# Fitting a nanobody to a DUF721 protein

The target is a DUF721 domain-containing protein from the FCB group of bacteria, possibly just one domain of it.

Target sequence: MSDKPIRLGDALRTFLEESKVGERLEEATVVPEWAERVGPRIAAVTTPLRVSRGTLLVAVRSSAWMMELRLMEREIVRRLNEGRQRGRIEKIRFVMSDDPHGKGE

The site is mostly helical, with an adjoining loop, and is rich in glutamate and arginine.

Starting nanobody: QVQLQESGGGLVQPGGSLRLSCAASGFTFSDVSMRWYRQAPGEEREFVAFISSSGGYANYADSVKGRFTISRDNGKNTLYLQMNSLKPEDTAVYFCVALNLAEGDSWGQGTQVTVSS

Predicted starting complex, target first:
Amino acid sequence: MSDKPIRLGDALRTFLEESKVGERLEEATVVPEWAERVGPRIAAVTTPLRVSRGTLLVAVRSSAWMMELRLMEREIVRRLNEGRQRGRIEKIRFVMSDDPHGKGE
Amino acid sequence: QVQLQESGGGLVQPGGSLRLSCAASGFTFSDVSMRWYRQAPGEEREFVAFISSSGGYANYADSVKGRFTISRDNGKNTLYLQMNSLKPEDTAVYFCVALNLAEGDSWGQGTQVTVSS
Repeated sequence: MSDKPIRLGDALRTFLEESKVGERLEEATVVPEWAERVGPRIAAVTTPLRVSRGTLLVAVRSSAWMMELRLMEREIVRRLNEGRQRGRIEKIRFVMSDDPHGKGE
Repeated sequence: QVQLQESGGGLVQPGGSLRLSCAASGFTFSDVSMRWYRQAPGEEREFVAFISSSGGYANYADSVKGRFTISRDNGKNTLYLQMNSLKPEDTAVYFCVALNLAEGDSWGQGTQVTVSS
């Protein structure tokens, strides 16, 4: 473990870089946590894609659920952020999934 | 019908410990993530802890990290909160909660925890 004195400028740079990496890493954990946070019924019709700058992008496979999810956005954000001090989600962008149609199945 | 019943609350001295239990019925407990919330007199309900449906991961409010441990036994349909190093500010009614965005949240009746100095 290194105990060398750190110049003020270096300490600030390291802290800022670690803060950015830590924030992005914490944001990314939202994707695997989605199903646990929204429950199985919503998870069955959605796919969380990625987080960027506090915005979670979610693909929705059900047009009936799209309207409901947009109305619930604020509550979903609150639940995603429970116990999360870094990498907090500010909003969710819901987009319709591009599902194949008419494939004879 | 979802039913959640907390137990294990009581009066304890600062520095003491309590273990809360929540018996769940009326739903598939192992499919649902669970939470503890608390409400002190005159205050809004406050998030305490979260545990995933399998018990594989948990999150805590900063005020309880390192002192409280949430756990679950899916074979017994029971949620637990182990509370150690209790402080007067932990005094509250503690609620077991199953949040369900699609069908509506279910809350227990709560159990009183009093940490008296």

All structures and binding effects here come from computer models, with no laboratory measurement. Numbering is sequential along each chain and follows no antibody scheme. Each design mutates the incumbent, the best nanobody so far.

## CDR2 and the neighboring loops

Problem 1. What does p.Phe50Leu + p.Asn100Thr do to the interaction?

Solution. It is predicted to loosen it greatly, so the start remains the incumbent. Phe50 in CDR2 lies against target Glu36 and Arg37, while Asn100 in CDR3 grazes target Arg79. The variant cannot be placed reliably. Leucine may be a poor substitute for the broad aromatic face, but neither mutation is tested alone.

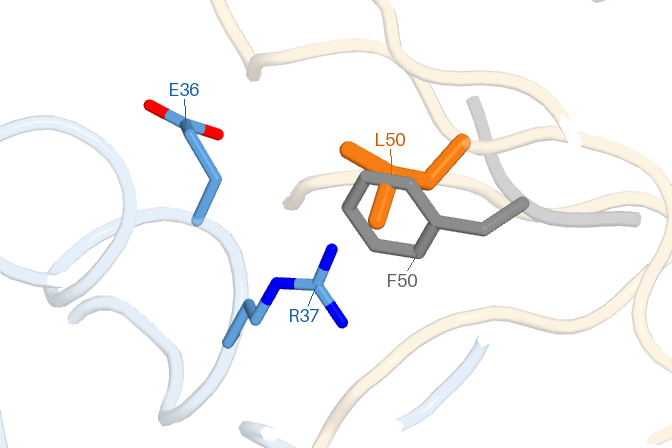
The p.Phe50Leu site, with the old side chain gray, the new one orange, and target Glu36 and Arg37 blue. In every panel, a dashed line is a polar contact in that particular model; the discussion ignores those that don't recur across predictions.

Problem 2. Does p.Asp31Arg + p.Ser53Val impair binding?

Solution. Yes, predicted binding is badly impaired, and the pair is dropped. Position 31 in CDR1 has no lasting contact either way. Ser53 in CDR2 hydrogen-bonds to target Glu36 through both backbone and hydroxyl. Valine keeps the backbone bond but sets hydrocarbon against the glutamate, a plausible cost.

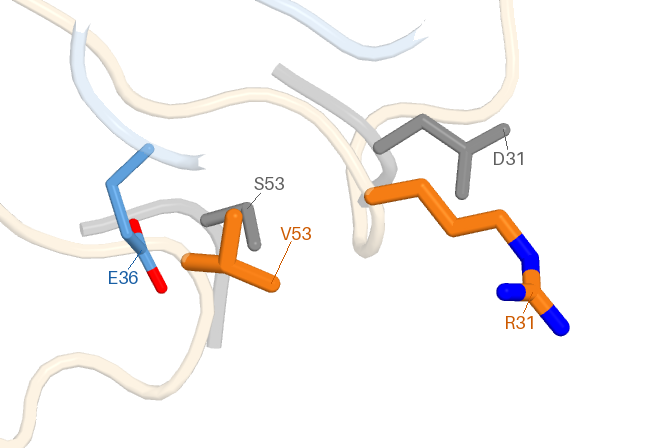
The p.Asp31Arg + p.Ser53Val mutations with target Glu36.

Problem 3. What is the net effect of p.Arg35Asn + p.Asp105Tyr?

Solution. A large predicted loss in binding leaves the incumbent in place. Arg35 in CDR1 forms a salt bridge with target Glu82, as Asp105 in CDR3 does with target Arg79. Neutral replacements cannot supply this charge pairing, which may explain the loss, though the variant's position is uncertain.

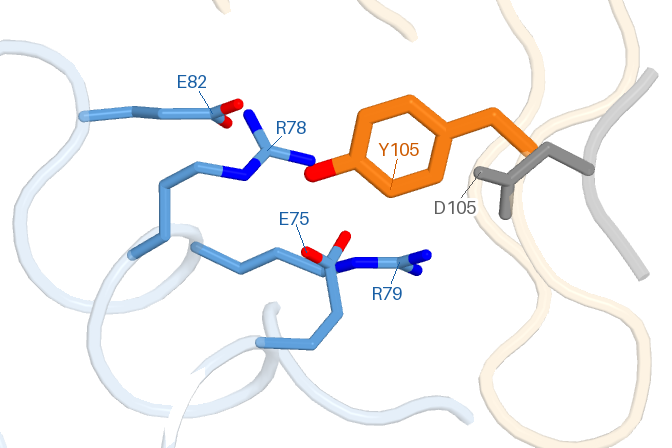
The p.Asp105Tyr mutation overlaid on the earlier pose, with target Glu75, Arg78, Arg79 and Glu82.

Problem 4. What happens to the interaction with p.Ser33Asn + p.Ser52Arg?

Solution. It loosens sharply in the model, and neither mutation is kept. Ser33 in CDR1 hydrogen-bonds to the backbone of target Glu36, and Ser52 in CDR2 rests against the same residue. Larger side chains may crowd this spot, but no trustworthy arrangement emerges.

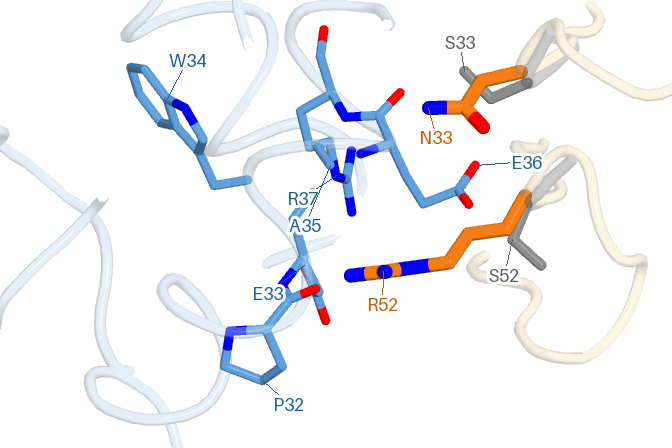
The p.Ser33Asn + p.Ser52Arg pair overlaid on the earlier pose, with target Pro32 through Arg37.

Problem 5. Is binding impaired by p.Ser33Lys + p.Tyr57Pro?

Solution. Yes, severely, by prediction, and the incumbent stands. Lysine replaces the short hydrogen-bonding serine. Proline removes the CDR2 ring lying on target Glu33 and may distort the loop. The new contacts are unresolved.

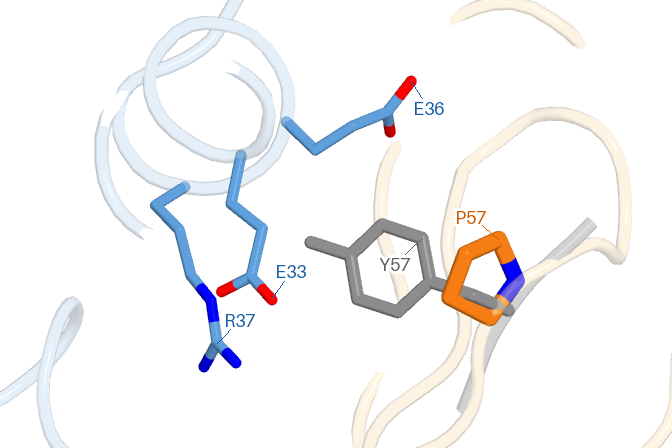
The p.Tyr57Pro mutation overlaid on the earlier pose, with target Glu33, Glu36 and Arg37.

Problem 6. On balance, how does p.Tyr57Pro + p.Asp105Glu affect binding?

Solution. A large loss is predicted, and the design is discarded. It has no dependable pose. Glutamate preserves the charge that pairs with target Arg79, so suspicion falls on proline again, although the acid's extra length could also matter.

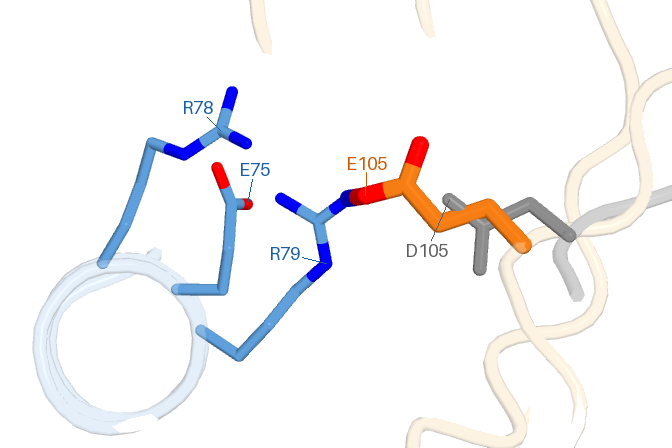
The p.Asp105Glu site with target Glu75, Arg78 and Arg79.

## CDR3 and the contacts across the site

Problem 7. What does p.Tyr57Ile + p.Leu99Ser do to the interaction?

Solution. It tightens the predicted interaction, and this design becomes the incumbent. Ile57 still rests on target Glu33, so an aromatic ring seems unnecessary there. In CDR3, Leu99 lies against target Arg79, which serine only brushes, and binder Ala102 loses touch with target Arg41. These contacts do not explain the gain.

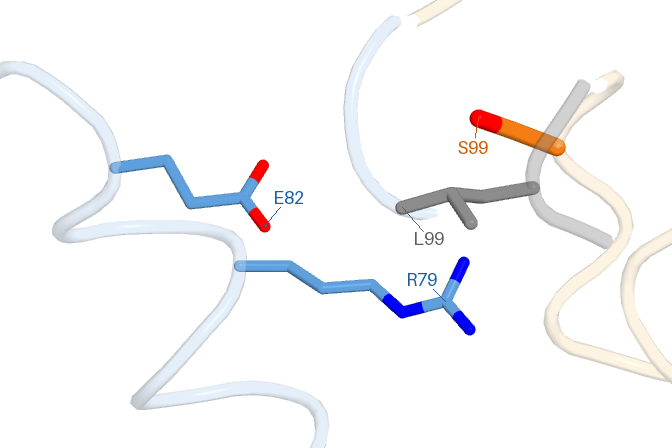
The p.Leu99Ser site with target Arg79 and Glu82.

Problem 8. Does p.Ser33Ala + p.Leu101Gln impair binding?

Solution. Yes, modelled binding weakens, so the incumbent stays. Alanine touches target Glu36 but lacks serine's hydrogen bond. Leu101 in CDR3 nestles among target Val38, Ile42, Met72, Ile76 and Arg79, whereas glutamine only skims target Val38, Arg41 and Arg79. A polar amide probably suits this largely hydrophobic patch poorly.

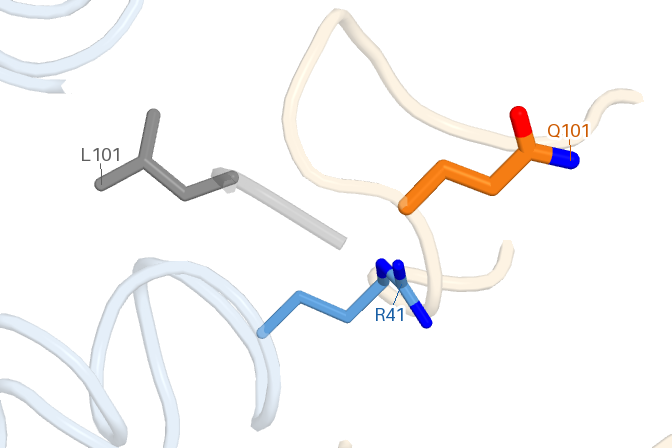
The p.Leu101Gln site with target Arg41, the old binder overlaid on the new pose.

Problem 9. What is the net effect of p.Asp31Glu + p.Asn59Ser?

Solution. A gain in binding is predicted, and both mutations carry forward. Ser59 in CDR2 keeps asparagine's hydrogen bond to target Arg37, adds one to the backbone of target Glu82 and meets target Gly83. Binder Ala102 regains contact with target Arg41. The shorter serine may fit the target loop better, though Glu31, still without a steady contact, could contribute.

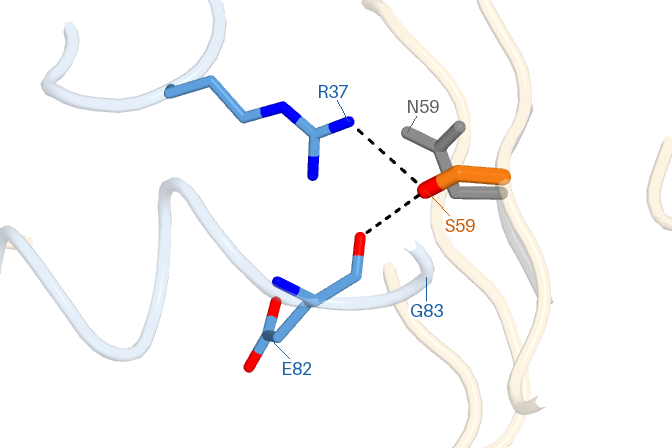
The p.Asn59Ser site with target Arg37, Glu82 and Gly83.

Problem 10. How does the interaction respond to p.Ser33Asp + p.Ala102Ser?

Solution. It is expected to loosen greatly, and the pair is rejected. Aspartate would bring negative charge beside target Glu36, while serine adds polarity where Ala102 in CDR3 meets target Arg41 and Ile42. Either could hurt, but the variant's placement is too uncertain to tell.

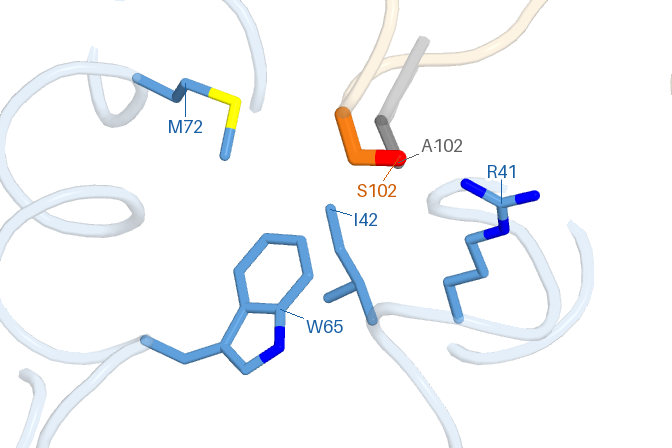
The p.Ala102Ser site with target Arg41, Ile42, Trp65 and Met72.

Problem 11. Does binding suffer with p.Ala102Arg + p.Glu103Gln?

Solution. Yes, computed binding falls steeply, and the incumbent holds. Arg102 trades alanine's contacts for packing against target Trp65 and a salt bridge to target Glu68. Neutral Gln103 loses the bridge to target Arg41, and binder Ser33 loses its hydrogen bond. The new contacts, including CDR2 hydrogen bonds to target Glu36, apparently fail to compensate.

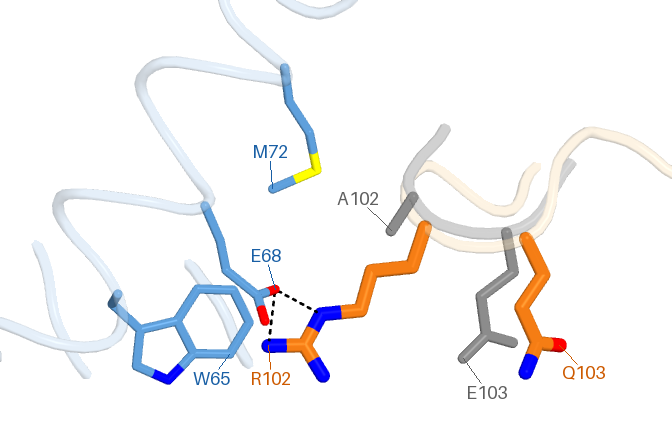
The p.Ala102Arg + p.Glu103Gln pair with target Trp65, Glu68 and Met72, the old binder overlaid on the new pose.

Problem 12. What net change follows p.Arg35Lys + p.Leu101Gln?

Solution. Predicted binding drops far below that of the incumbent, which is retained. Though still positive, Lys35 loses the salt bridge to target Glu82, perhaps for want of arginine's reach and forked tip. Gln101 leaves the hydrophobic patch for target Arg78. The nanobody shifts, and its framework residues Tyr37 and Phe47 lose their hold on target Glu82.

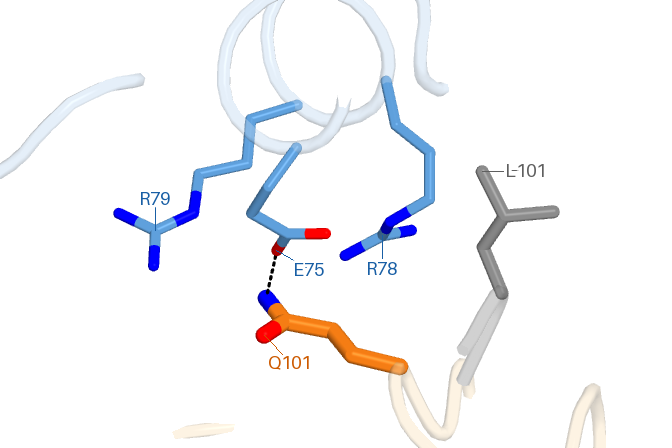
The p.Leu101Gln site with target Glu75, Arg78 and Arg79, the old binder overlaid on the new pose.

## Around target Glu33 and Glu36, and the rim

Problem 13. What does p.Ser54Thr + p.Ser59Lys do to the interaction?

Solution. It tightens the modelled interaction, giving a new incumbent. Lys59 exchanges serine's hydrogen bonds for a salt bridge with target Glu33 and still touches target Gly83. That pairing may outweigh the like charge of nearby target Arg84. Position 54 in CDR2 has no stable contact before or after, and its share is unknown.

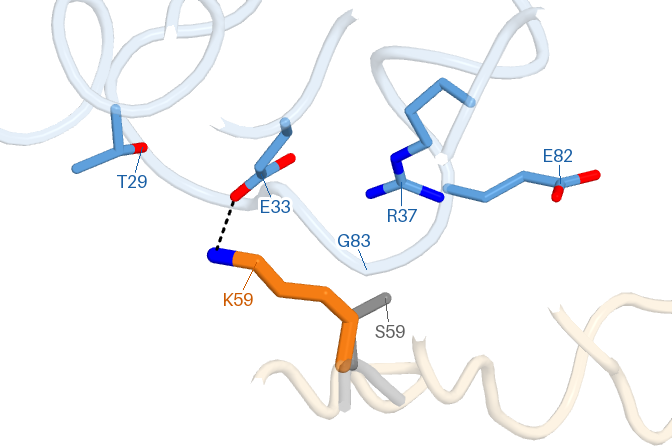
The p.Ser59Lys site with target Thr29, Glu33, Arg37, Glu82 and Gly83.

Problem 14. Does p.Ser33Gly + p.Asn100Arg impair binding?

Solution. No, predicted binding is about the same, and the incumbent is kept. Glycine gives up the hydrogen bond to target Glu36, and position 100 goes from grazing target Arg79 to grazing target Val38 and Gly39. New contacts may offset the loss, among them a backbone hydrogen bond between binder Leu101 and target Val38.

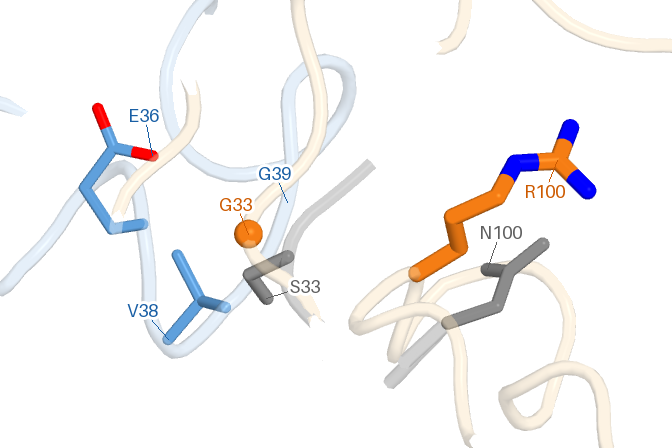
The p.Ser33Gly + p.Asn100Arg pair with target Glu36, Val38 and Gly39.

Problem 15. What is the net effect of p.Glu31Asp + p.Asn100Arg?

Solution. A large loss in binding is predicted, so both are dropped. Asn100's faint contact with target Arg79 disappears, and neither new residue engages the target steadily. The contacts offer no explanation for so large a fall.

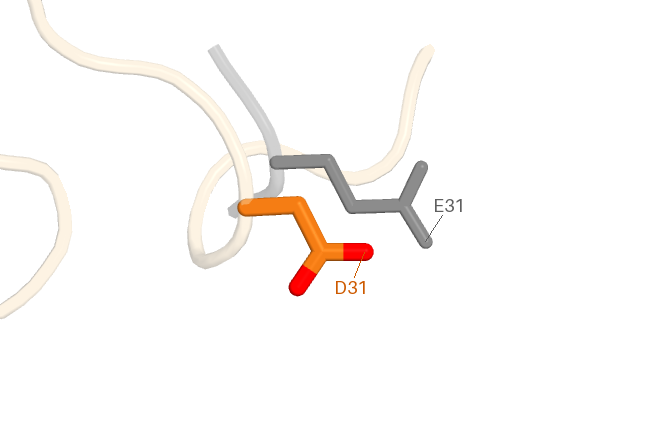
The p.Glu31Asp site, with no target residue near enough to draw.

Problem 16. How does p.Ser33Gly + p.Ala58Thr affect the interaction?

Solution. It loosens the predicted interaction, and the incumbent remains. Position 58 in CDR2 has no lasting contact in either form. Glycine again removes the hydrogen bond to target Glu36, perhaps without the compensation suggested for design 14.

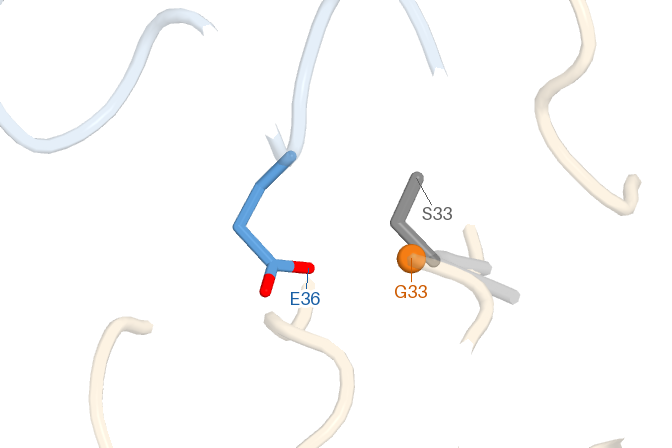
The p.Ser33Gly site with target Glu36.

## The whole interface

Design 13 is the best overall, with a confidently modelled interface and far better predicted binding than the start. It carries p.Asp31Glu + p.Ser54Thr + p.Tyr57Ile + p.Asn59Lys + p.Leu99Ser.

Final sequence: QVQLQESGGGLVQPGGSLRLSCAASGFTFSEVSMRWYRQAPGEEREFVAFISSTGGIAKYADSVKGRFTISRDNGKNTLYLQMNSLKPEDTAVYFCVASNLAEGDSWGQGTQVTVSS

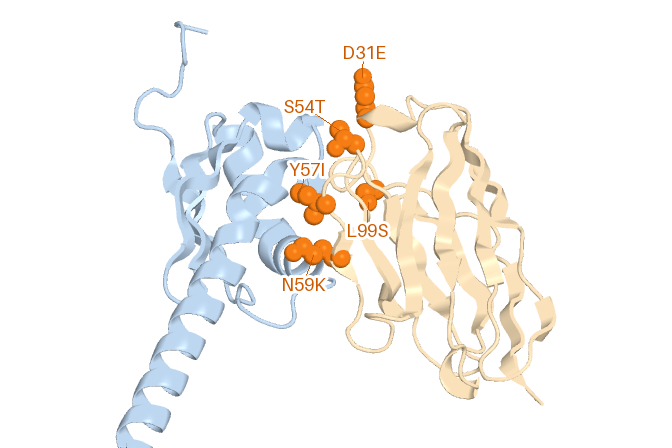
The final complex, with the target pale blue, the binder pale orange and side chains that differ from the start as orange spheres.

The predictions favor matched charges: binder Arg35, Lys59, Glu103 and Asp105 opposite target Glu82, Glu33, Arg41 and Arg79, respectively. They favor nonpolar Leu101 in the target's hydrophobic patch with small Ala102 beside it, and compact serines at binder positions 33, 52 and 53 around target Glu36. The binder's Phe47, Phe50 and Ile57 supply packing, while its Tyr37 hydrogen-bonds to target Arg78 and Glu82.

Because mutations come in pairs, each warning is an inference. On the binder, the predictions disfavor larger or charged residues at 33, arginine at 52 or 102, proline at 57, glutamine at 101, and loss of the ring at 50, the hydroxyl at 53 or the salt bridges. Even swaps that preserve charge, at 31, 35 and 105, appear in designs predicted to bind far worse.